The target is a monooxygenase from Actinomycetes.

Target sequence: MTSMVTLAELDTASFRAAMAHFPTGVTLIAQGTPPDLEVMTANSFMSVSLQPMLVLISVQLGSRMRLRLDQTDTFAVHVLHADQQELAAVFARHDRPSGLEAARLLTEPVASFECVQHARHRAGDHVLYLGRVTAIRVSPEPAPSLLFHRGMFGSTT

Starting binder sequence: SLDELLEEVIIENKEDIKEVLEELAKQFPVSHLKFKENAVKARISIKKAYIKVILFDKNDKPVDRFYFVKEEPGTGILEFIKKLKNLQ

Predicted complex (target, then binder):
């Protein structure tokens, strides 16, 4: 009887597992206004530049949100509060609500960034969108932010 | 600096606050502007690079905060400033 130690294969699942060690905030990407509203949960949000104020989002090439972003000039990013875990779960699903139903579910986030598109770049199976920030809304109360780490929701305290 | 204060206005009337926020939303694309009903005072700070708005409730507690980013720092919004001055 022979026992062999096999090396773990690097695949999409192992790449995601490795990346999951990097904790992130959780956002909603929103485009449009009711009744023409699309909303999607994302954790691929970063600041890019201070002058001009630029942010970055990464959206799967095949998503409905990508199609909208290619046909429009604006989007918003909402940074979620720790108490908004269920909201994040709802909009992470493929069958997520849109339009007026999505609008009725939205609650105030920790912060919101209103953007006009500055540039975009195809990056493998995603598209990167740079947004120039035109308005910011910030909750005046200190609030814990929703975290995503190792496939699980958490909070900053 | 980009945070240099150019003008500051206090508005203590709910309908005037709503009107000002709606005017700002027209000039700066904003997809989700909802007026908070408990806001009774606004402090509007016109800075070199942005307009800062803080809303307060009846107990002088901040209840909302907005930053409207100017496309070009230092540019005036003369008609907006004149409208604000008329509301004081």
């Amino acid at each position: 009887m022979t026992s062999m130690v096999t090396l773990a294969e690097l695949d999409t699942a192992s790449f995601r597992a490795a990346m999951a060690h990097f904790p992130t905030g959780v956002t909603l990407i929103a485009q449009g206004t009711p009744p023409d509203l699309e909303v999607m949960t994302a954790n691929s949000f970063m600041s890019v530049s201070l002058q001009p104020m630029l942010v970055l989002i990464s959206v799967q090439l095949g998503s409905r949100m990508r199609l909208r972003l290619d046909q429009t000039d604006t989007f918003a990013v909402h940074v979620l509060h720790a108490d908004q875990q269920e909201l994040a779960a709802v909009f992470a699903r493929h069958d997520r609500p849109s339009g007026l139903e999505a609008a009725r579910l939205l609650t105030e986030p920790v912060a919101s960034f209103e953007c006009v598109q500055h540039a975009r770049h195809r990056a493998g199976d995603h598209v990167l969108y740079l947004g120039r920030v035109t308005a910011i809304r910030v909750s005046p109360e200190p609030a814990p932010s929703l975290l995503f780490h190792r496939g699980m929701f958490g909070s900053t305290t | 600096s980009l945070d240099e204060l150019l003008e500051e206005v206090i508005i203590e009337n709910k309908e005037d606050i709503k009107e000002v926020l709606e005017e700002l939303a027209k000039q700066f694309p904003v997809s989700h502007l909802k007026f908070k009903e408990n806001a009774v005072k606004a402090r509007i700070s016109i800075k070199k690079a942005y307009i800062k708005v803080i809303l307060f409730d009846k107990n002088d507690k901040p209840v909302d905060r907005f930053y409207f980013v100017k496309e070009e720092p230092g540019t005036g919004i003369l008609e907006f400033i004149k409208k604000l001055k008329n509301l004081q």

All structures and binding effects here are model predictions, and experiments might show something different.

## Trial 1: L2M/F28D/K36R

L2M/F28D/K36R ranks far lower than the starting design, our first reference. In the reference, binder Leu2 rests against target Gln51, Phe28 grazes target Thr134, and Lys36 forms a salt bridge with target Glu108. The variant has no reliable placement, so we cannot tell which change is responsible.

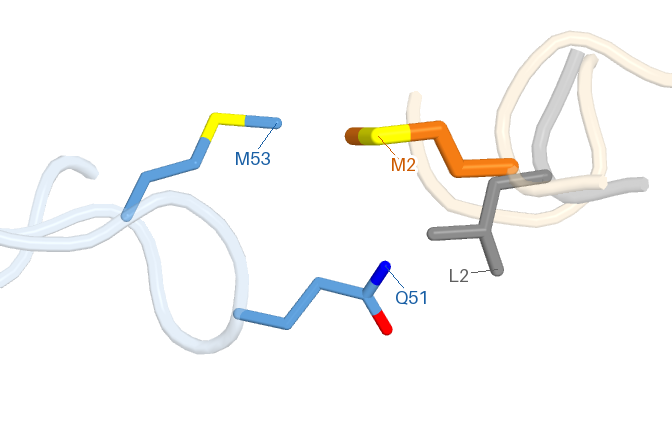
L2M near target Gln51 and Met53, with the variant overlaid on the earlier pose (old side chain gray, new one orange, target residues blue). These views use one predicted model apiece and draw its polar contacts as dashes; the text goes by what most predictions agree on, which may be fewer bonds.

## Trial 2: K61Y

The predicted effect of K61Y is negative. Binder Lys61, in a loop, pairs with target Glu141, whereas the uncharged tyrosine finds no steady partner. Binder Pro62 gains contact with target Pro140, apparently too little to replace the salt bridge.

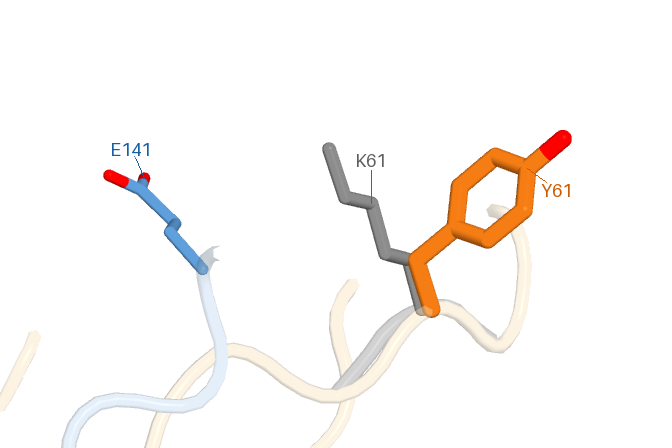
K61Y with target Glu141.

## Trial 3: S31Q/F66K

S31Q/F66K is expected to be a much weaker binder. Binder Ser31 hydrogen-bonds to target Glu114, and Phe66, on the binder's fourth strand, lies against target Arg137. A lysine could repel that arginine, but with two changes and no dependable pose, this remains a guess.

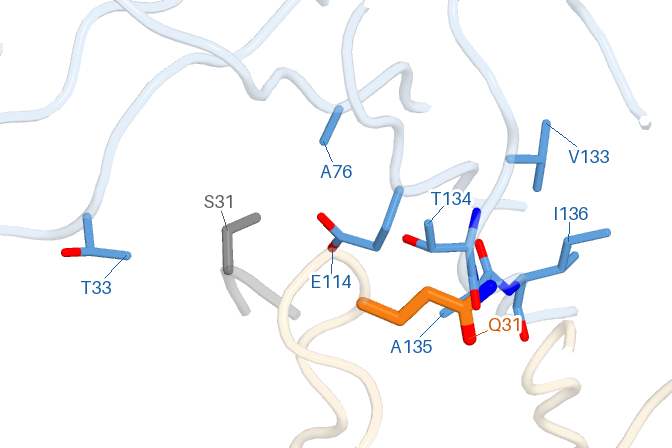
S31Q overlaid on the earlier pose, near target Thr33, Ala76, Glu114 and Thr134.

## Trial 4: F28Y/H32Q/D64E

F28Y/H32Q/D64E ranks worse. Binder positions 28 and 32 touch the target only lightly before and after, and Glu64 preserves the salt bridge that Asp64 makes with target Arg137. These contacts do not explain the decline.

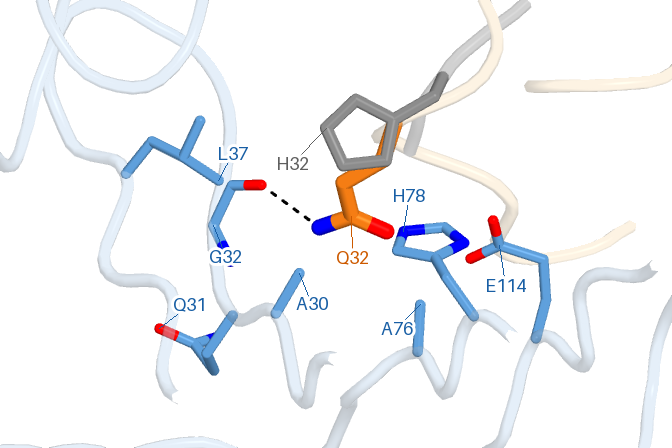
H32Q among target Ala30, Leu37, His78 and Glu114.

## Trial 5: S31F

S31F is superior by the score and becomes the reference. The binder shifts, and position 31 trades its hydrogen bonds to target Glu114 for packing against target His78 and the stretch from Leu106 to Pro109. Binder Phe28 also settles against target Ser112, Glu114 and Ala135. The added packing probably outweighs the lost bonds.

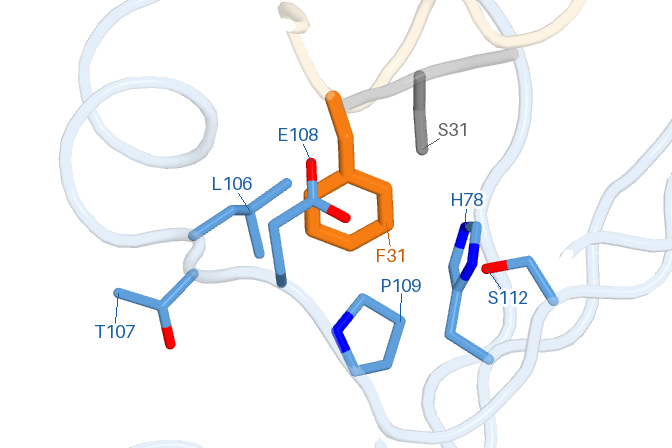
S31F with target His78, Leu106 to Pro109 and Ser112, the old binder overlaid on the new pose.

## Trial 6: P62E/V63A/R65E

P62E/V63A/R65E ranks much worse. In the reference, binder Pro62 and Val63 skim target Pro140, while Arg65 pairs its backbone with target Val138. The variant cannot be placed reliably. Added negative charge near target Glu141 may be unwelcome, though no change is tested alone.

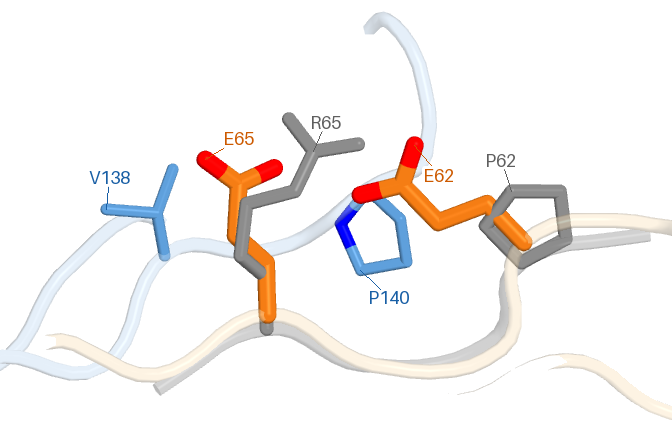
R65E and P62E with target Val138 and Pro140.

## Trial 7: V63W

V63W is inferior by the score. Like valine, tryptophan only brushes target Pro140, and neighbouring binder Asp64 loses its packing against target Arg137. The large ring may disturb this end of the strand while adding little contact.

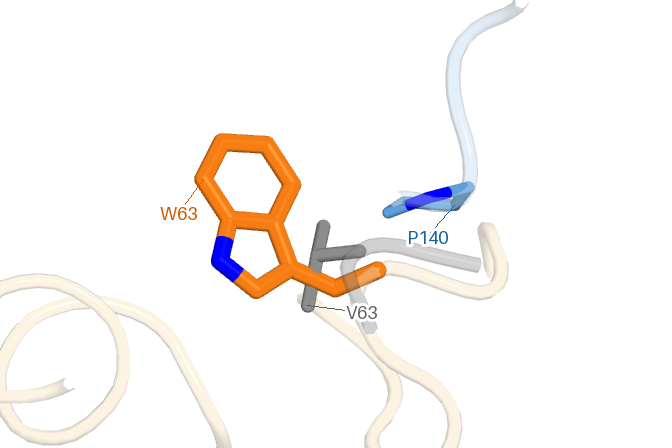
V63W beside target Pro140.

## Trial 8: L2A/P29L/D64A

For L2A/P29L/D64A, the predicted effect is strongly negative. Binder position 2 loses its faint contact with target Gln51, position 29 loosens from target Thr33, and Ala64 cannot form the salt bridge to target Arg137. That lost charge pair is a plausible cause, but the other changes may contribute.

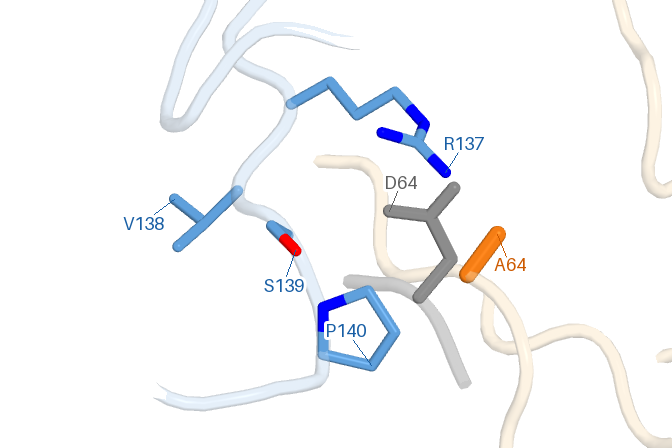
D64A near target Arg137 and Pro140.

## Trial 9: F31N/P62A

F31N/P62A ranks lower. Binder Ala62, like the proline, hardly meets the target. Asn31 gives up the ring's packing for hydrogen bonds to target Gly32, Thr74 and Glu114, and the pose shifts, undoing the packing of binder Phe28. Together with trial 5, this suggests that phenylalanine suits position 31 better than a small polar residue.

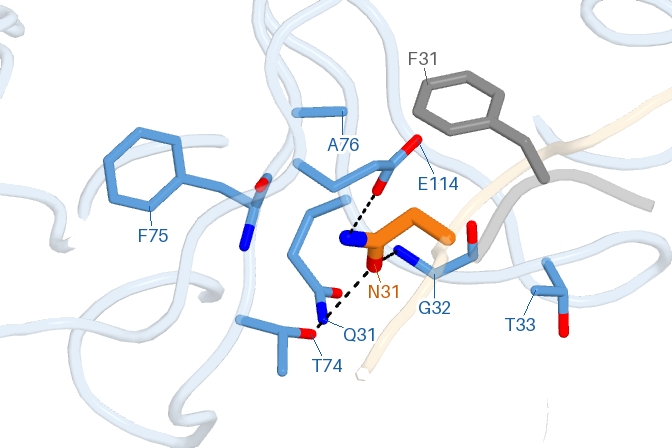
F31N with target Gly32, Thr74 and Glu114, the old binder overlaid on the new pose.

## Trial 10: V30E/F66W/Y67A

V30E/F66W/Y67A is far inferior by the score. Binder Val30, Phe66 and Tyr67 sit against target Leu37, Arg137 and Ile136, respectively. The variant charges the first, enlarges the second and truncates the third. Any of these could hurt, and no trustworthy pose emerges to distinguish them.

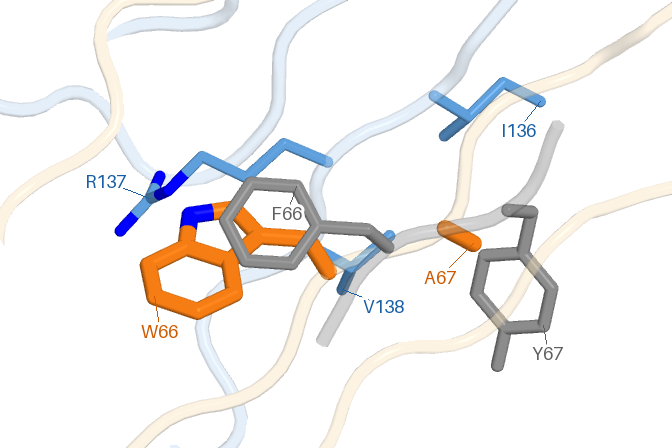
Y67A and F66W overlaid on the earlier pose, with target Ile136, Arg137 and Val138.

## Trial 11: P29K/V30A

P29K/V30A is expected to be a stronger binder, and both changes are carried forward. The pose shifts. Binder Pro29 lay against target Thr33, whereas Lys29 forms a salt bridge with target Asp73 and packs on Thr74 and Val116. Binder position 30 moves from target Leu37 to Glu114.

The backbones of binder Phe28 and Phe31 now hydrogen-bond to target Thr134 and Glu114, respectively, although Phe28 loses its packing. Replacing a rigid proline and a branched valine may let the loop settle better, but the credit belongs to the pair.

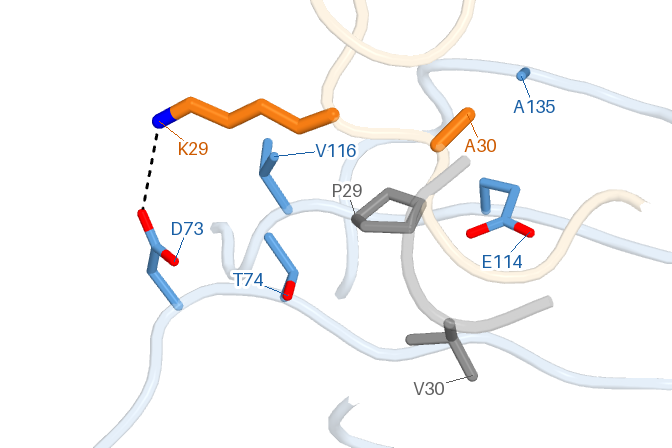
P29K and V30A with target Asp73, Thr74, Glu114 and Val116, the old binder overlaid on the new pose.

## Trial 12: V69A

V69A ranks worse. Alanine keeps the backbone hydrogen bond and packing with target Thr134 but no longer reaches target Met53 or Val133. Strand pairing survives, so the cost probably comes from leaving this hydrophobic patch uncovered.

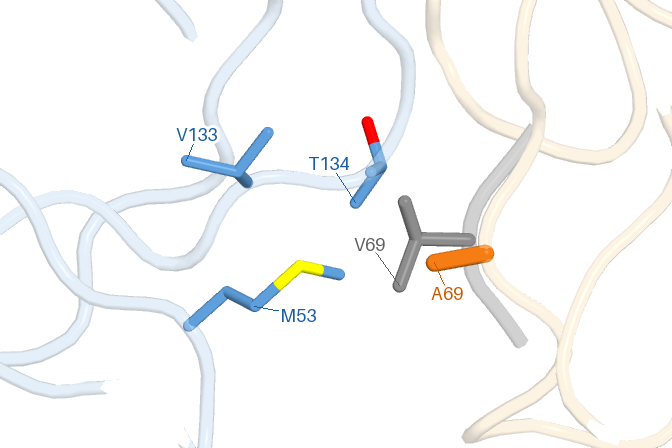
V69A with target Met53, Val133 and Thr134.

## Trial 13: V63L

V63L ranks about level with the reference and is not kept. Leucine, like valine, makes only glancing contact with target Pro140. This peripheral position seems to tolerate a modest increase in size, though not the tryptophan of trial 7.

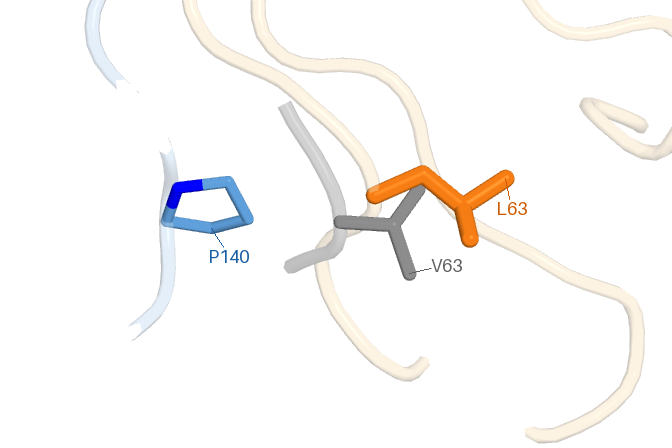
V63L beside target Pro140.

## Trial 14: H32F/L33I/R65I

H32F/L33I/R65I ranks higher and becomes the reference. Binder Phe32 loses histidine's side-chain hydrogen bonds but keeps the backbone bond to target Glu114. Its packing extends beyond target Ala30, Ala76 and Glu114 to include Leu37 and His78, a largely nonpolar site well suited to a phenyl ring.

Binder Ile33 retains little of leucine's contact with target Glu114. Binder Ile65 maintains backbone pairing with target Val138 and adds packing on Pro140. The benefit could arise in the loop, the strand or both.

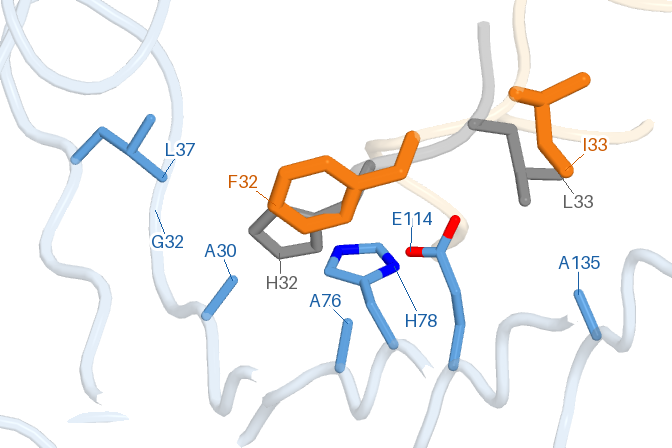
H32F and L33I near target Ala30, Leu37, Ala76, His78 and Glu114.

## Trial 15: Y67L

Y67L is expected to bind far more weakly. Leucine preserves both the backbone bond and the packing with target Ile136, so local contacts do not explain the size of the drop. Contacts rearrange along the binder loop, where Lys29 leaves target Val116 and Phe31 leaves target Thr74. Tyrosine may help hold the wider interface in position.

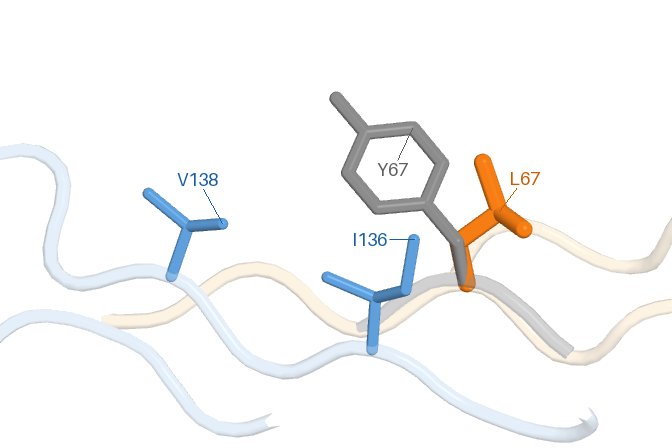
Y67L with target Ile136 and Val138.

## Trial 16: F32L/F66L/E71K

The predicted effect of F32L/F66L/E71K is negative. Binder Leu32 packs only on target Ala30, leaving much of the ring's site unused, while Leu66 still meets target Arg137. At binder position 71, the salt bridge to target Arg132 gives way to neighbouring positive charges. The three effects cannot be separated here.

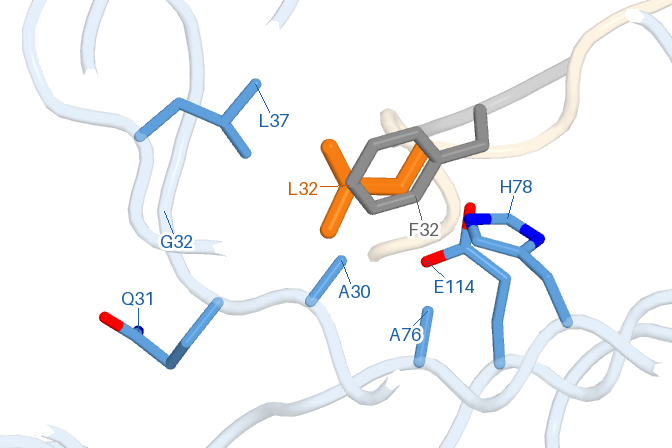
F32L among target Ala30, Leu37, Ala76, His78 and Glu114.

## Trial 17: F31W

F31W ranks lower. Tryptophan reaches target Pro34, Leu37 and Leu106 and hydrogen-bonds to the backbone of target Gly32. However, it loses phenylalanine's packing on target Thr74 and backbone bond to Glu114, and binder Phe28 loses its bond to target Thr134. The larger ring seems to unsettle the loop.

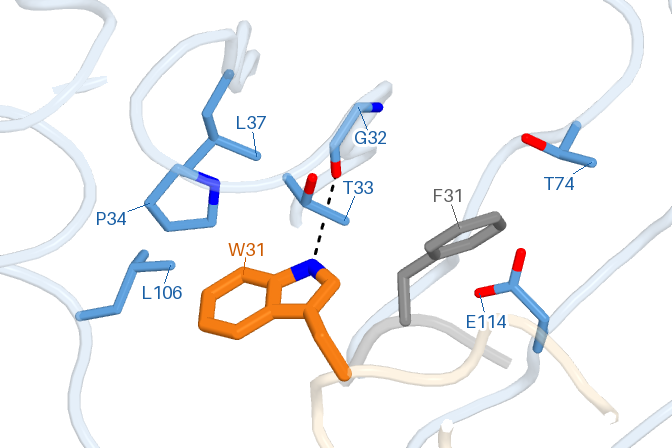
F31W with target Gly32, Pro34, Leu37, Thr74, Leu106 and Glu114.

## Trial 18: E71R

E71R is about equal by the score, so the reference stands. Binder Arg71 still packs on target Arg132, but like charges replace the salt bridge. That bridge apparently contributes little, which makes positions 32 and 66 the likelier sources of the decline in trial 16.

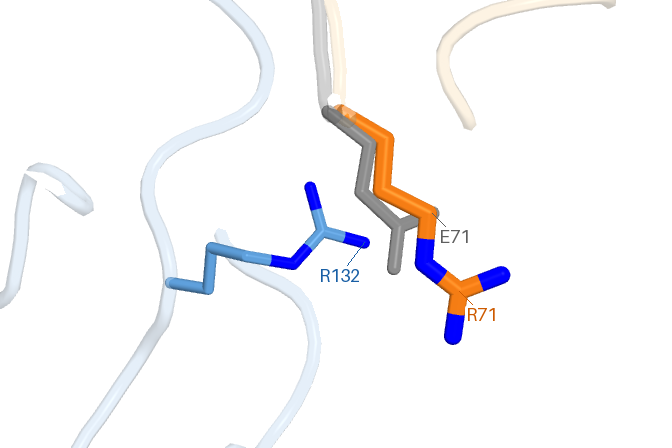
E71R beside target Arg132.

## What the predictions favor

The best design comes from trial 14 and carries P29K/V30A/F31's parent change S31F together with H32F/L33I/R65I. It ranks far higher than the start, and its interface is predicted with confidence.

Final sequence: SLDELLEEVIIENKEDIKEVLEELAKQFKAFFIKFKENAVKARISIKKAYIKVILFDKNDKPVDIFYFVKEEPGTGILEFIKKLKNLQ

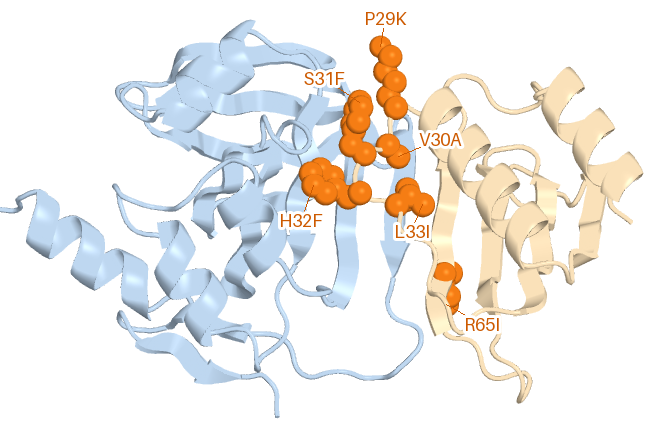
The final complex, with the target pale blue, the binder pale orange and side chains that differ from the start as orange spheres.

The predictions favor two main contact regions. One is a binder strand whose backbone at positions 65, 67 and 69 pairs with target Val138, Ile136 and Thr134. It does best with tyrosine at 67 and with valine at 69 to cover target Met53 and Val133. Binder Lys61 supplies a useful charge opposite target Glu141. Binder Asp64 and Phe66 against target Arg137, and Ile65 against Pro140, also look worth keeping, though none was changed alone.

The other region is the binder loop around target Glu114. It favors phenylalanine at 31 and probably at 32, where the ring fills the site lined by target Ala30, Leu37, Ala76 and His78. Binder Lys29, facing target Asp73, is favored in combination with a small alanine at 30.

The predictions argue against tryptophan at binder positions 31 and 63, small polar residues at 31, leucine at 67, alanine at 69 and loss of the positive charge at 61. There is more freedom at 63, which accepts leucine, and at 71, which accepts either glutamate or arginine.